# Nanobody substitutions at a helical site on a Bacillota DNA-packaging protein

A binder at this site must accommodate a cluster of glutamates, a neighbouring arginine and several tyrosine rings, a surface that mixes charge with nonpolar character. The target is a DNA-packaging protein from Bacillota, possibly a single domain of it, and the binder is a nanobody. Every structure and binding outcome described here is computed rather than measured.

Target sequence: MMLELVRKALRVDGPDHDEEIQGLIAAARADLALSGVALEKAQSDDDPLIERAIITYCRAEFDYADQATDKLRQSYEMLKRHLTLSEEYRGGSS

Starting nanobody: EVQLVESGGGLVQTGDSLRLSCAASGSDISDANVAWFRQAPGKQRELVARVIGQDYIFYADFAKVRFTISRDTAKQTVYLQMSSLRPEDTAVYYCAVSLNLRHYWGQGTQVTVSS

In silico complex, binder last:
Amino acid sequence: MMLELVRKALRVDGPDHDEEIQGLIAAARADLALSGVALEKAQSDDDPLIERAIITYCRAEFDYADQATDKLRQSYEMLKRHLTLSEEYRGGSS
Amino acid sequence: EVQLVESGGGLVQTGDSLRLSCAASGSDISDANVAWFRQAPGKQRELVARVIGQDYIFYADFAKVRFTISRDTAKQTVYLQMSSLRPEDTAVYYCAVSLNLRHYWGQGTQVTVSS
Repeated sequence: MMLELVRKALRVDGPDHDEEIQGLIAAARADLALSGVALEKAQSDDDPLIERAIITYCRAEFDYADQATDKLRQSYEMLKRHLTLSEEYRGGSS
Repeated sequence: EVQLVESGGGLVQTGDSLRLSCAASGSDISDANVAWFRQAPGKQRELVARVIGQDYIFYADFAKVRFTISRDTAKQTVYLQMSSLRPEDTAVYYCAVSLNLRHYWGQGTQVTVSS
């Protein structure tokens, strides 16, 4: 599910990059959790904000030379900050 | 801030092996995403190999059999072992690191493979 969403967002056809994309998804979830998003939320497969965060991370990281990388990083950081300030999403609050 | 310095490039002959090194300083790269790219004259930079986090290693099709990426955390160094080199492998090879989605690049090291 998440893999298919990211594959589509990266405009990658077929499964040839699946291991690479799985690695990027895992890195995104780890970064969210490390930054203060609750672990169960960071591991979610059906939360639209988590999906958007993971997709944005993967787009920013997939191609280091892409000129859009700075804008994607800024978008990811903004969304991550929103998540970590939200009581629904932040970890360690109780 | 990460500083990356590549070394190990040079002029070699078809069939030779070479090991490229990328020494990192400034920040700990043990958990960083690391990669090697290459760029031949007049061509776009292309991915050779990458390590994502601790567990995921990906190689471009041309590199899957002949090249190996690795990381020595104690030395803070990334390696690219290249074997069975061909003239089409001639390029400047760049080390790259991603920390917090900020991308850092080395200066590049030239690899030239003669026939």

Numbering runs sequentially along each chain, without an antibody scheme. At the start, the binder's CDR2 loop lies along the target helix carrying Glu20, while CDR3 reaches target Tyr57, Glu61, Arg73 and Tyr76. Binder CDR3 and framework residues gather around target Tyr64. Each mutant is made from, and compared with, the incumbent, the best design up to that point.

## 1. Positions 31 and 33

All told, changing aspartate 31 to asparagine and asparagine 33 to histidine, both in CDR1, yields a mutant predicted to bind more strongly. Binder residue 31 has no persistent target contact in either form. Asn33 hydrogen-bonds to target Glu61, whereas His33 rests against Glu61 and hydrogen-bonds to target Tyr57. Binder His103 loses contact with target Thr69.

The ring's longer reach may help, as may removing a negative charge from a binder that faces an acidic site, but the two effects cannot be separated. Both substitutions are carried forward.

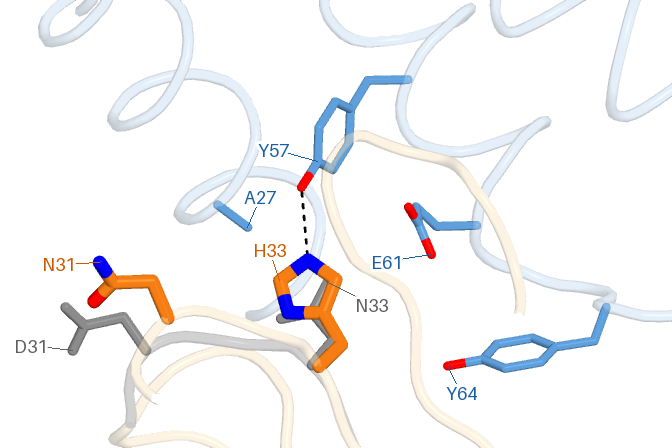
Aspartate 31 to asparagine and asparagine 33 to histidine near target Tyr57, Glu61 and Tyr64, with old side chains gray, new ones orange and target residues blue. Dashes in these pictures mark polar contacts in a single prediction; some don't hold up in repeat predictions, and the text doesn't count them.

## 2. Position 100

With asparagine 100 changed to glutamine in CDR3, the binder ends up with about the same predicted affinity. Either amide only grazes target Arg73, so the extra methylene apparently has little to act on. The incumbent stays.

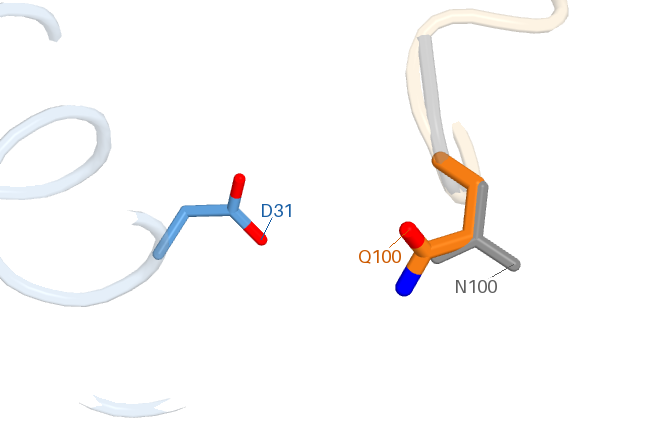
Asparagine 100 to glutamine, shown with target Asp31.

## 3. Position 50

If the binder takes on arginine 50 to serine in CDR2, its engagement with the target will likely be severely impaired. Arg50 lies against target Glu20, forms a salt bridge with it and hydrogen-bonds to the backbone of target Glu61 and Phe62. The mutant cannot be placed reliably on the target. Serine probably lacks the length and charge needed to span these two parts of the site, and Arg50 is retained.

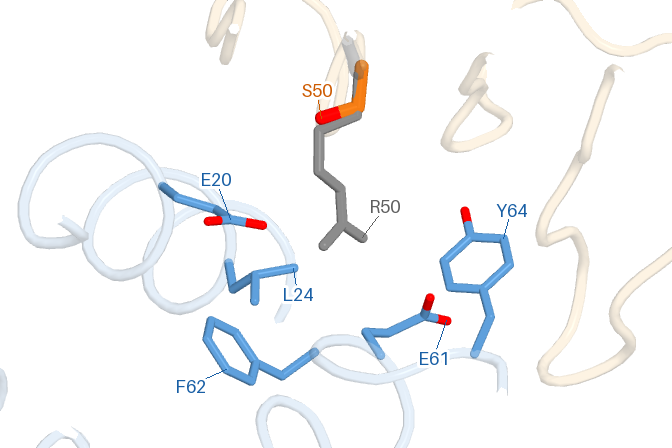
Arginine 50 to serine, laid onto the incumbent's pose near target Glu20, Glu61 and Phe62.

## 4. Position 58

According to the model, phenylalanine 58 to valine in CDR2 likely enhances binding. Phe58 rests against target His17 and Glu20, while Val58 meets Glu19 and Glu20. Binder Tyr56 trades its contact with target Gln22 for one with Glu19, including a hydrogen bond to that residue's backbone. Binder Ile52 loses touch with target Glu20, and Arg50 gives up its bond to the target's Phe62 backbone.

The smaller side chain plausibly lets CDR2 settle more favorably along the helix. This mutant becomes the incumbent.

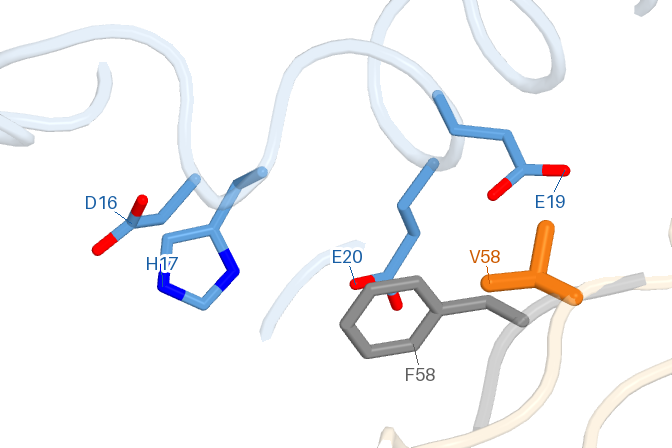
Phenylalanine 58 to valine beside target His17, Glu19 and Glu20.

## 5. Position 101

The predicted effect of leucine 101 to tyrosine in CDR3 is to weaken binding greatly. Leu101 sits among target Tyr57, Glu61, Arg73 and Tyr76. Tyr101 exchanges Glu61 for Glu77 and hydrogen-bonds to target Asp31. Elsewhere, binder Leu47 meets target Glu20, while Arg50 stops lying against Glu20 and reaches target Tyr64 and the Phe62 backbone.

The long, rigid ring may fit this pocket poorly enough to outweigh its new hydrogen bond. Leu101 stays.

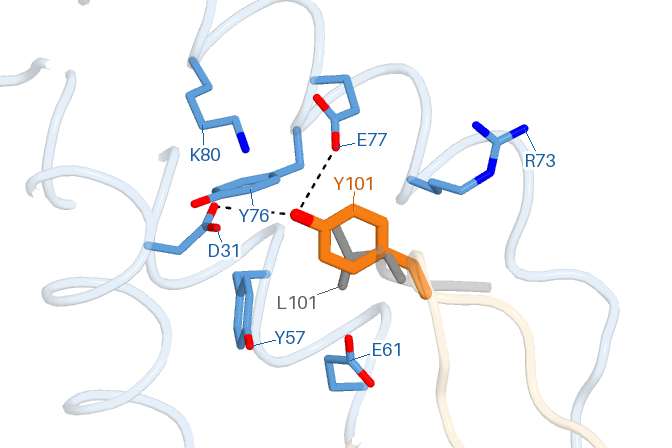
Leucine 101 to tyrosine among target Asp31, Tyr57, Arg73, Tyr76 and Glu77.

## 6. Position 100

Asparagine 100 to proline has a marked consequence for complex formation: a large predicted loss. Asn100 only brushes target Arg73 and Glu77, yet the mutant has no dependable pose, so lost side-chain contacts hardly explain the result. Since glutamine is tolerated, proline's constrained backbone probably distorts the loop that presents Leu101. The substitution is dropped.

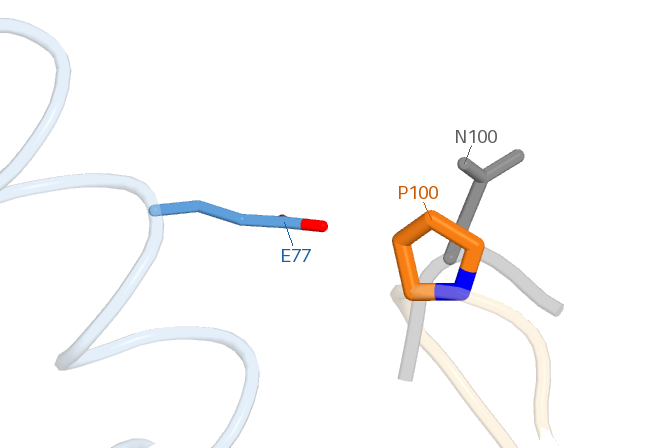
Asparagine 100 to proline, laid onto the incumbent's pose near target Glu77.

## 7. Positions 56 and 101

Overall, the mutant combining tyrosine 56 to arginine in CDR2 with leucine 101 to tyrosine is predicted to bind far more weakly. Arg56 keeps contact with target Gly23 but loses Tyr56's hold on Glu19. Tyr101 again trades target Glu61 for Glu77, now hydrogen-bonding to target Asp31 and Lys80. Binder His103 loses a hydrogen bond to target Glu61.

Tyr101 alone already causes a large loss, so the effect of Arg56 is unresolved. Neither is kept.

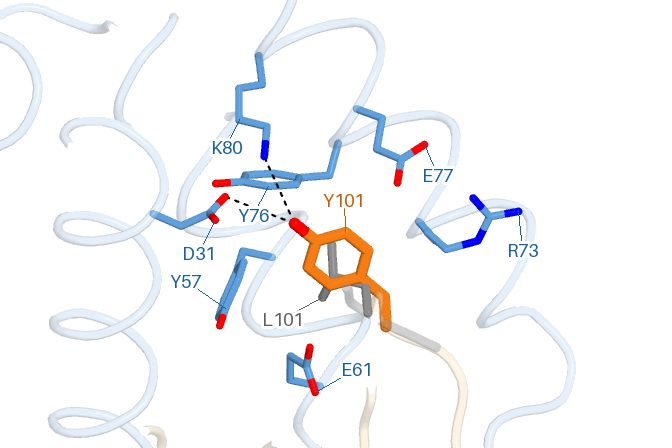
Leucine 101 to tyrosine in the double mutant, with target Asp31, Tyr57, Tyr76 and Lys80.

## 8. Positions 96 and 101

Introducing alanine 96 to glycine and leucine 101 to lysine, both in CDR3, leaves a much weaker binder in the model. No trustworthy pose emerges. Glycine removes the methyl group that meets target Tyr64, and lysine would bring a positive charge close to target Arg73. Either could be responsible, and both are discarded.

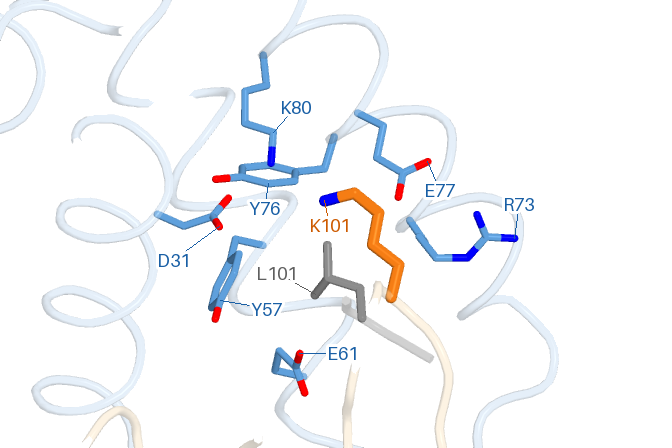
Leucine 101 to lysine, laid onto the incumbent's pose among target Tyr57, Glu61, Arg73 and Tyr76.

## 9. Position 101

If leucine 101 is changed to phenylalanine, engagement with the target is expected to be impaired. Phe101 keeps leucine's partners and adds target Ala60, and binder Arg50 and Ile52 also gain contacts. However, binder Arg102 no longer lies against target Arg73, and His103 loses its bond to target Glu61.

The loss is smaller than with tyrosine, suggesting that an aromatic ring crowds the pocket and a hydroxyl worsens the fit. The incumbent stands.

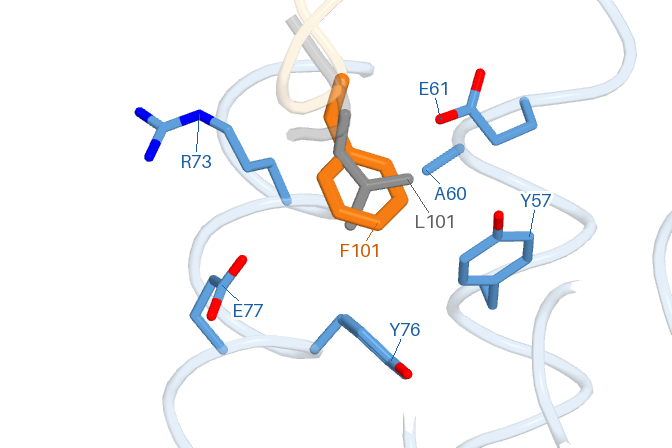
Leucine 101 to phenylalanine among target Tyr57, Ala60, Glu61, Arg73 and Tyr76.

## 10. Positions 50 and 102

The model indicates that arginine 50 to lysine, together with arginine 102 to tryptophan in CDR3, likely has little effect on binding. Lys50 preserves the salt bridge to target Glu20 and the bond to the Glu61 backbone, and also meets target Tyr64. Trp102 lies against target Arg73 as Arg102 does, without the like charge.

A long cation appears sufficient at position 50, although opposing effects of the two substitutions could cancel. Neither is carried forward.

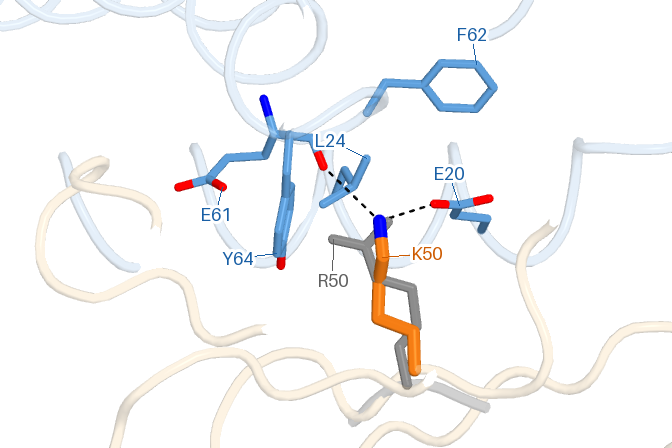
Arginine 50 to lysine near target Glu20, Glu61 and Tyr64.

## 11. Position 101

What leucine 101 to proline does to predicted binding is weaken it sharply. Pro101 loses target Tyr57, Glu61 and Tyr76 and only skims Asp70 and Arg73. Binder Arg102 leaves target Arg73, and His103 loses its bond to target Glu61. New contacts from binder Ala35 and Arg50 to target Tyr64 evidently do not compensate. Proline probably both vacates the pocket and reshapes the loop, and it is not kept.

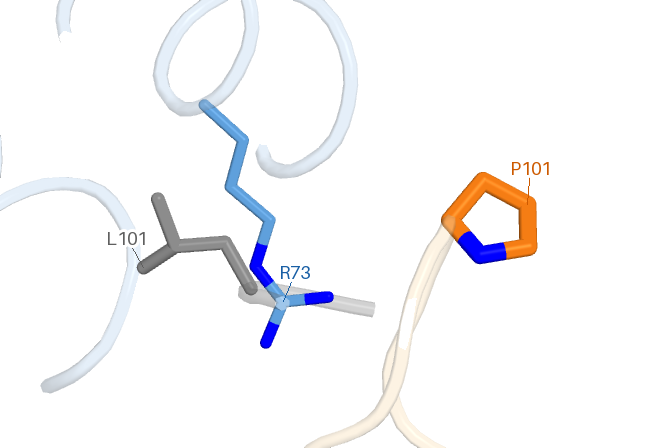
Leucine 101 to proline near target Arg73, with the old binder laid onto the new pose.

## 12. Position 57

For isoleucine 57 to serine in CDR2, the computed consequence for complex formation is essentially no difference. Both side chains make only glancing contact with target Glu19, which likely explains why size and polarity matter so little here. The incumbent is unchanged.

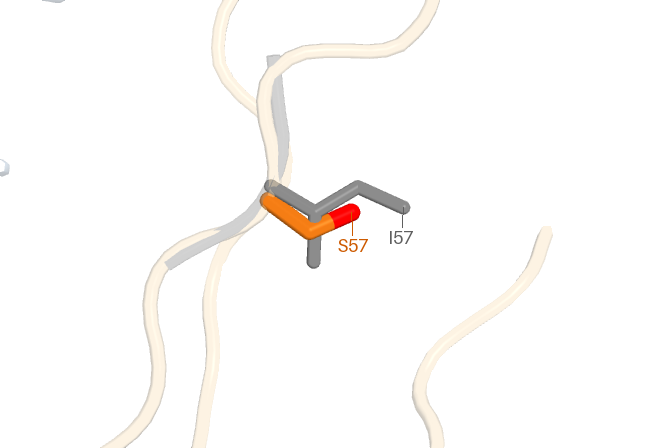
Isoleucine 57 to serine, with no target residue close enough to be drawn.

## 13. Position 98

On balance, the serine 98 to tyrosine mutant is predicted to bind much more weakly. Ser98, in CDR3, hydrogen-bonds to target Glu61 and sits against target Tyr64, and its replacement leaves the binding pose uncertain. Tyrosine retains a hydroxyl but carries it on a large ring, for which there is probably no room. Ser98 remains.

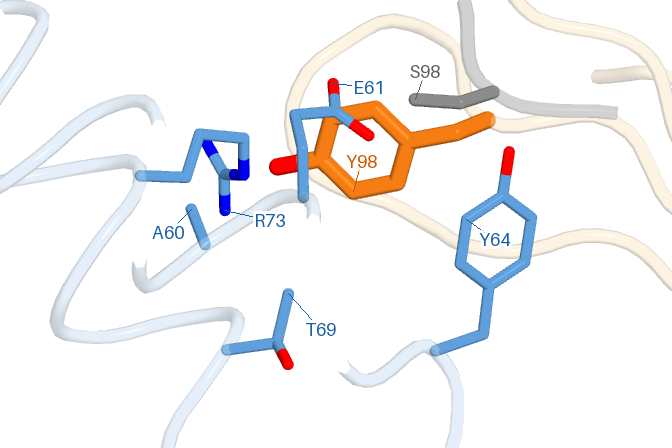
Serine 98 to tyrosine, laid onto the incumbent's pose near target Glu61, Tyr64 and Arg73.

## 14. Position 100

Given asparagine 100 to glutamine again, now alongside Val58, the binder is expected to bind much like the incumbent. Both amides lie at the fringe of target Arg73 and Glu77, consistent with a side chain that contributes little. Asn100 stays.

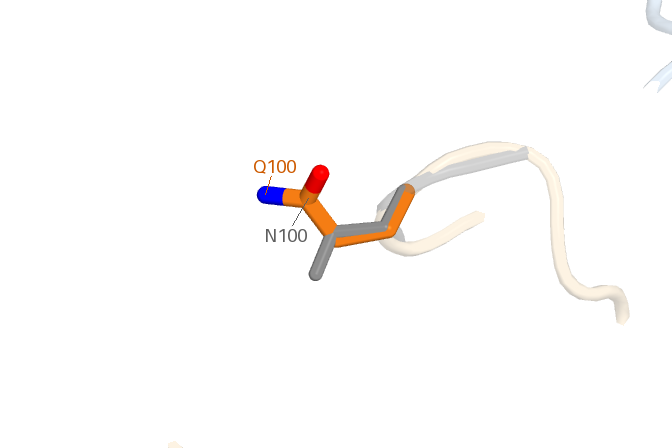
Asparagine 100 to glutamine, with no target residue near enough to appear.

## 15. Position 33

If the binder carries histidine 33 to methionine, its hold on the target will likely be reduced. Met33 touches target Leu24, Tyr57 and Glu61 but lacks histidine's hydrogen bond to Tyr57. Binder Arg50 gains contact with target Tyr64 and no longer lies against Glu20. Added nonpolar contact apparently does not replace the polar interaction, so His33 is kept.

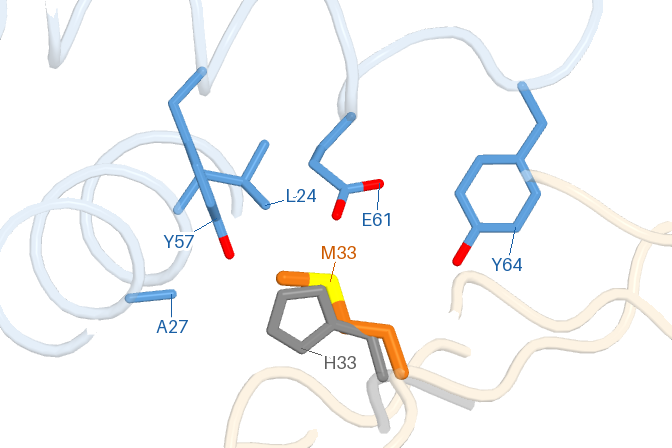
Histidine 33 to methionine among target Leu24, Tyr57 and Glu61.

## 16. Position 101

By the model's account, leucine 101 to glycine likely diminishes binding greatly. Gly101 loses target Tyr57 and Tyr76 and scarcely reaches Glu61 and Arg73. Binder His103 loses its bond to target Glu61, while Arg50 gains contact with target Tyr64. An empty pocket and a more flexible loop are plausible causes. The incumbent is retained.

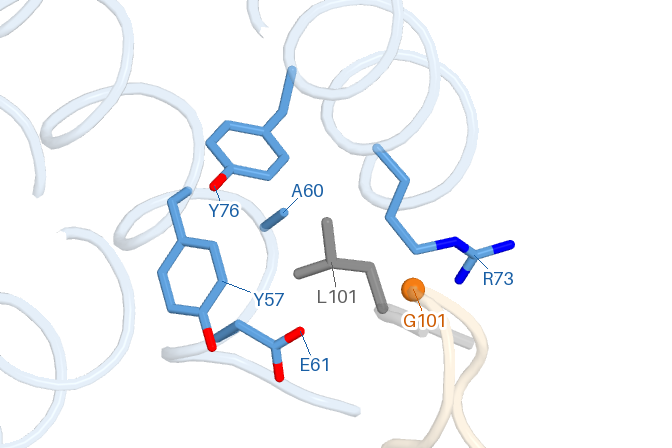
Leucine 101 to glycine among target Tyr57, Glu61, Arg73 and Tyr76.

## 17. Position 101

The computed effect of leucine 101 to isoleucine is to strengthen binding. Ile101 keeps all of leucine's partners, adds target Ala60 and hydrogen-bonds through its backbone to target Arg73. Binder Arg50 regains its bond to the target's Phe62 backbone.

Phenylalanine also reaches Ala60, so that contact alone is an unlikely explanation. Isoleucine's branching near the backbone may fill the pocket without displacing neighbouring CDR3 residues. The substitution is carried forward.

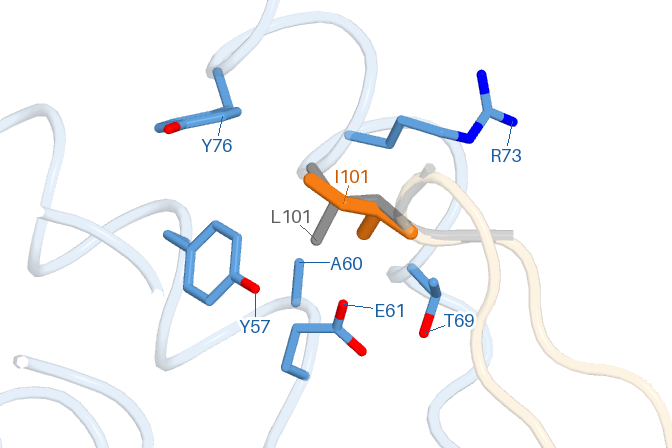
Leucine 101 to isoleucine among target Tyr57, Ala60, Glu61, Arg73 and Tyr76.

## Final design and requirements of the site

Mutant 17 is the best design overall, differing from the start by Asn31, His33, Val58 and Ile101. Its interface is modelled with confidence, and it is predicted to bind far more strongly than the starting nanobody.

Final sequence: EVQLVESGGGLVQTGDSLRLSCAASGSDISNAHVAWFRQAPGKQRELVARVIGQDYIVYADFAKVRFTISRDTAKQTVYLQMSSLRPEDTAVYYCAVSLNIRHYWGQGTQVTVSS

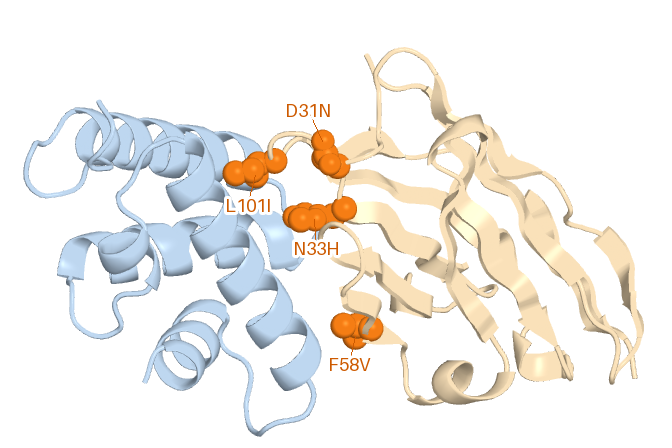
The final complex, with the target pale blue, the binder pale orange and side chains that differ from the start as orange spheres.

The predictions favor a medium-sized, branched aliphatic side chain at binder position 101, with isoleucine ahead of leucine, in the pocket formed by target Tyr57, Ala60, Glu61, Arg73 and Tyr76. They favor a long cation at position 50, joining target Glu20 to the backbone around Glu61. Histidine is preferred to methionine at position 33, where it hydrogen-bonds to target Tyr57, and valine to phenylalanine at 58, where it accompanies binder Tyr56 against target Glu19.

A small polar residue suits position 98, between target Glu61 and Tyr64. Binder Phe37, Ala96, His103 and Trp105 also surround Tyr64, although none is tested alone. Binder positions 57 and 100 appear peripheral, tolerating serine and glutamine respectively.

The predictions argue against aromatic rings or glycine at 101, proline at 100 or 101, bulk at 98 and a short, neutral side chain at 50. At this site they favor a close fit that preserves the surrounding interactions over simply adding contacts.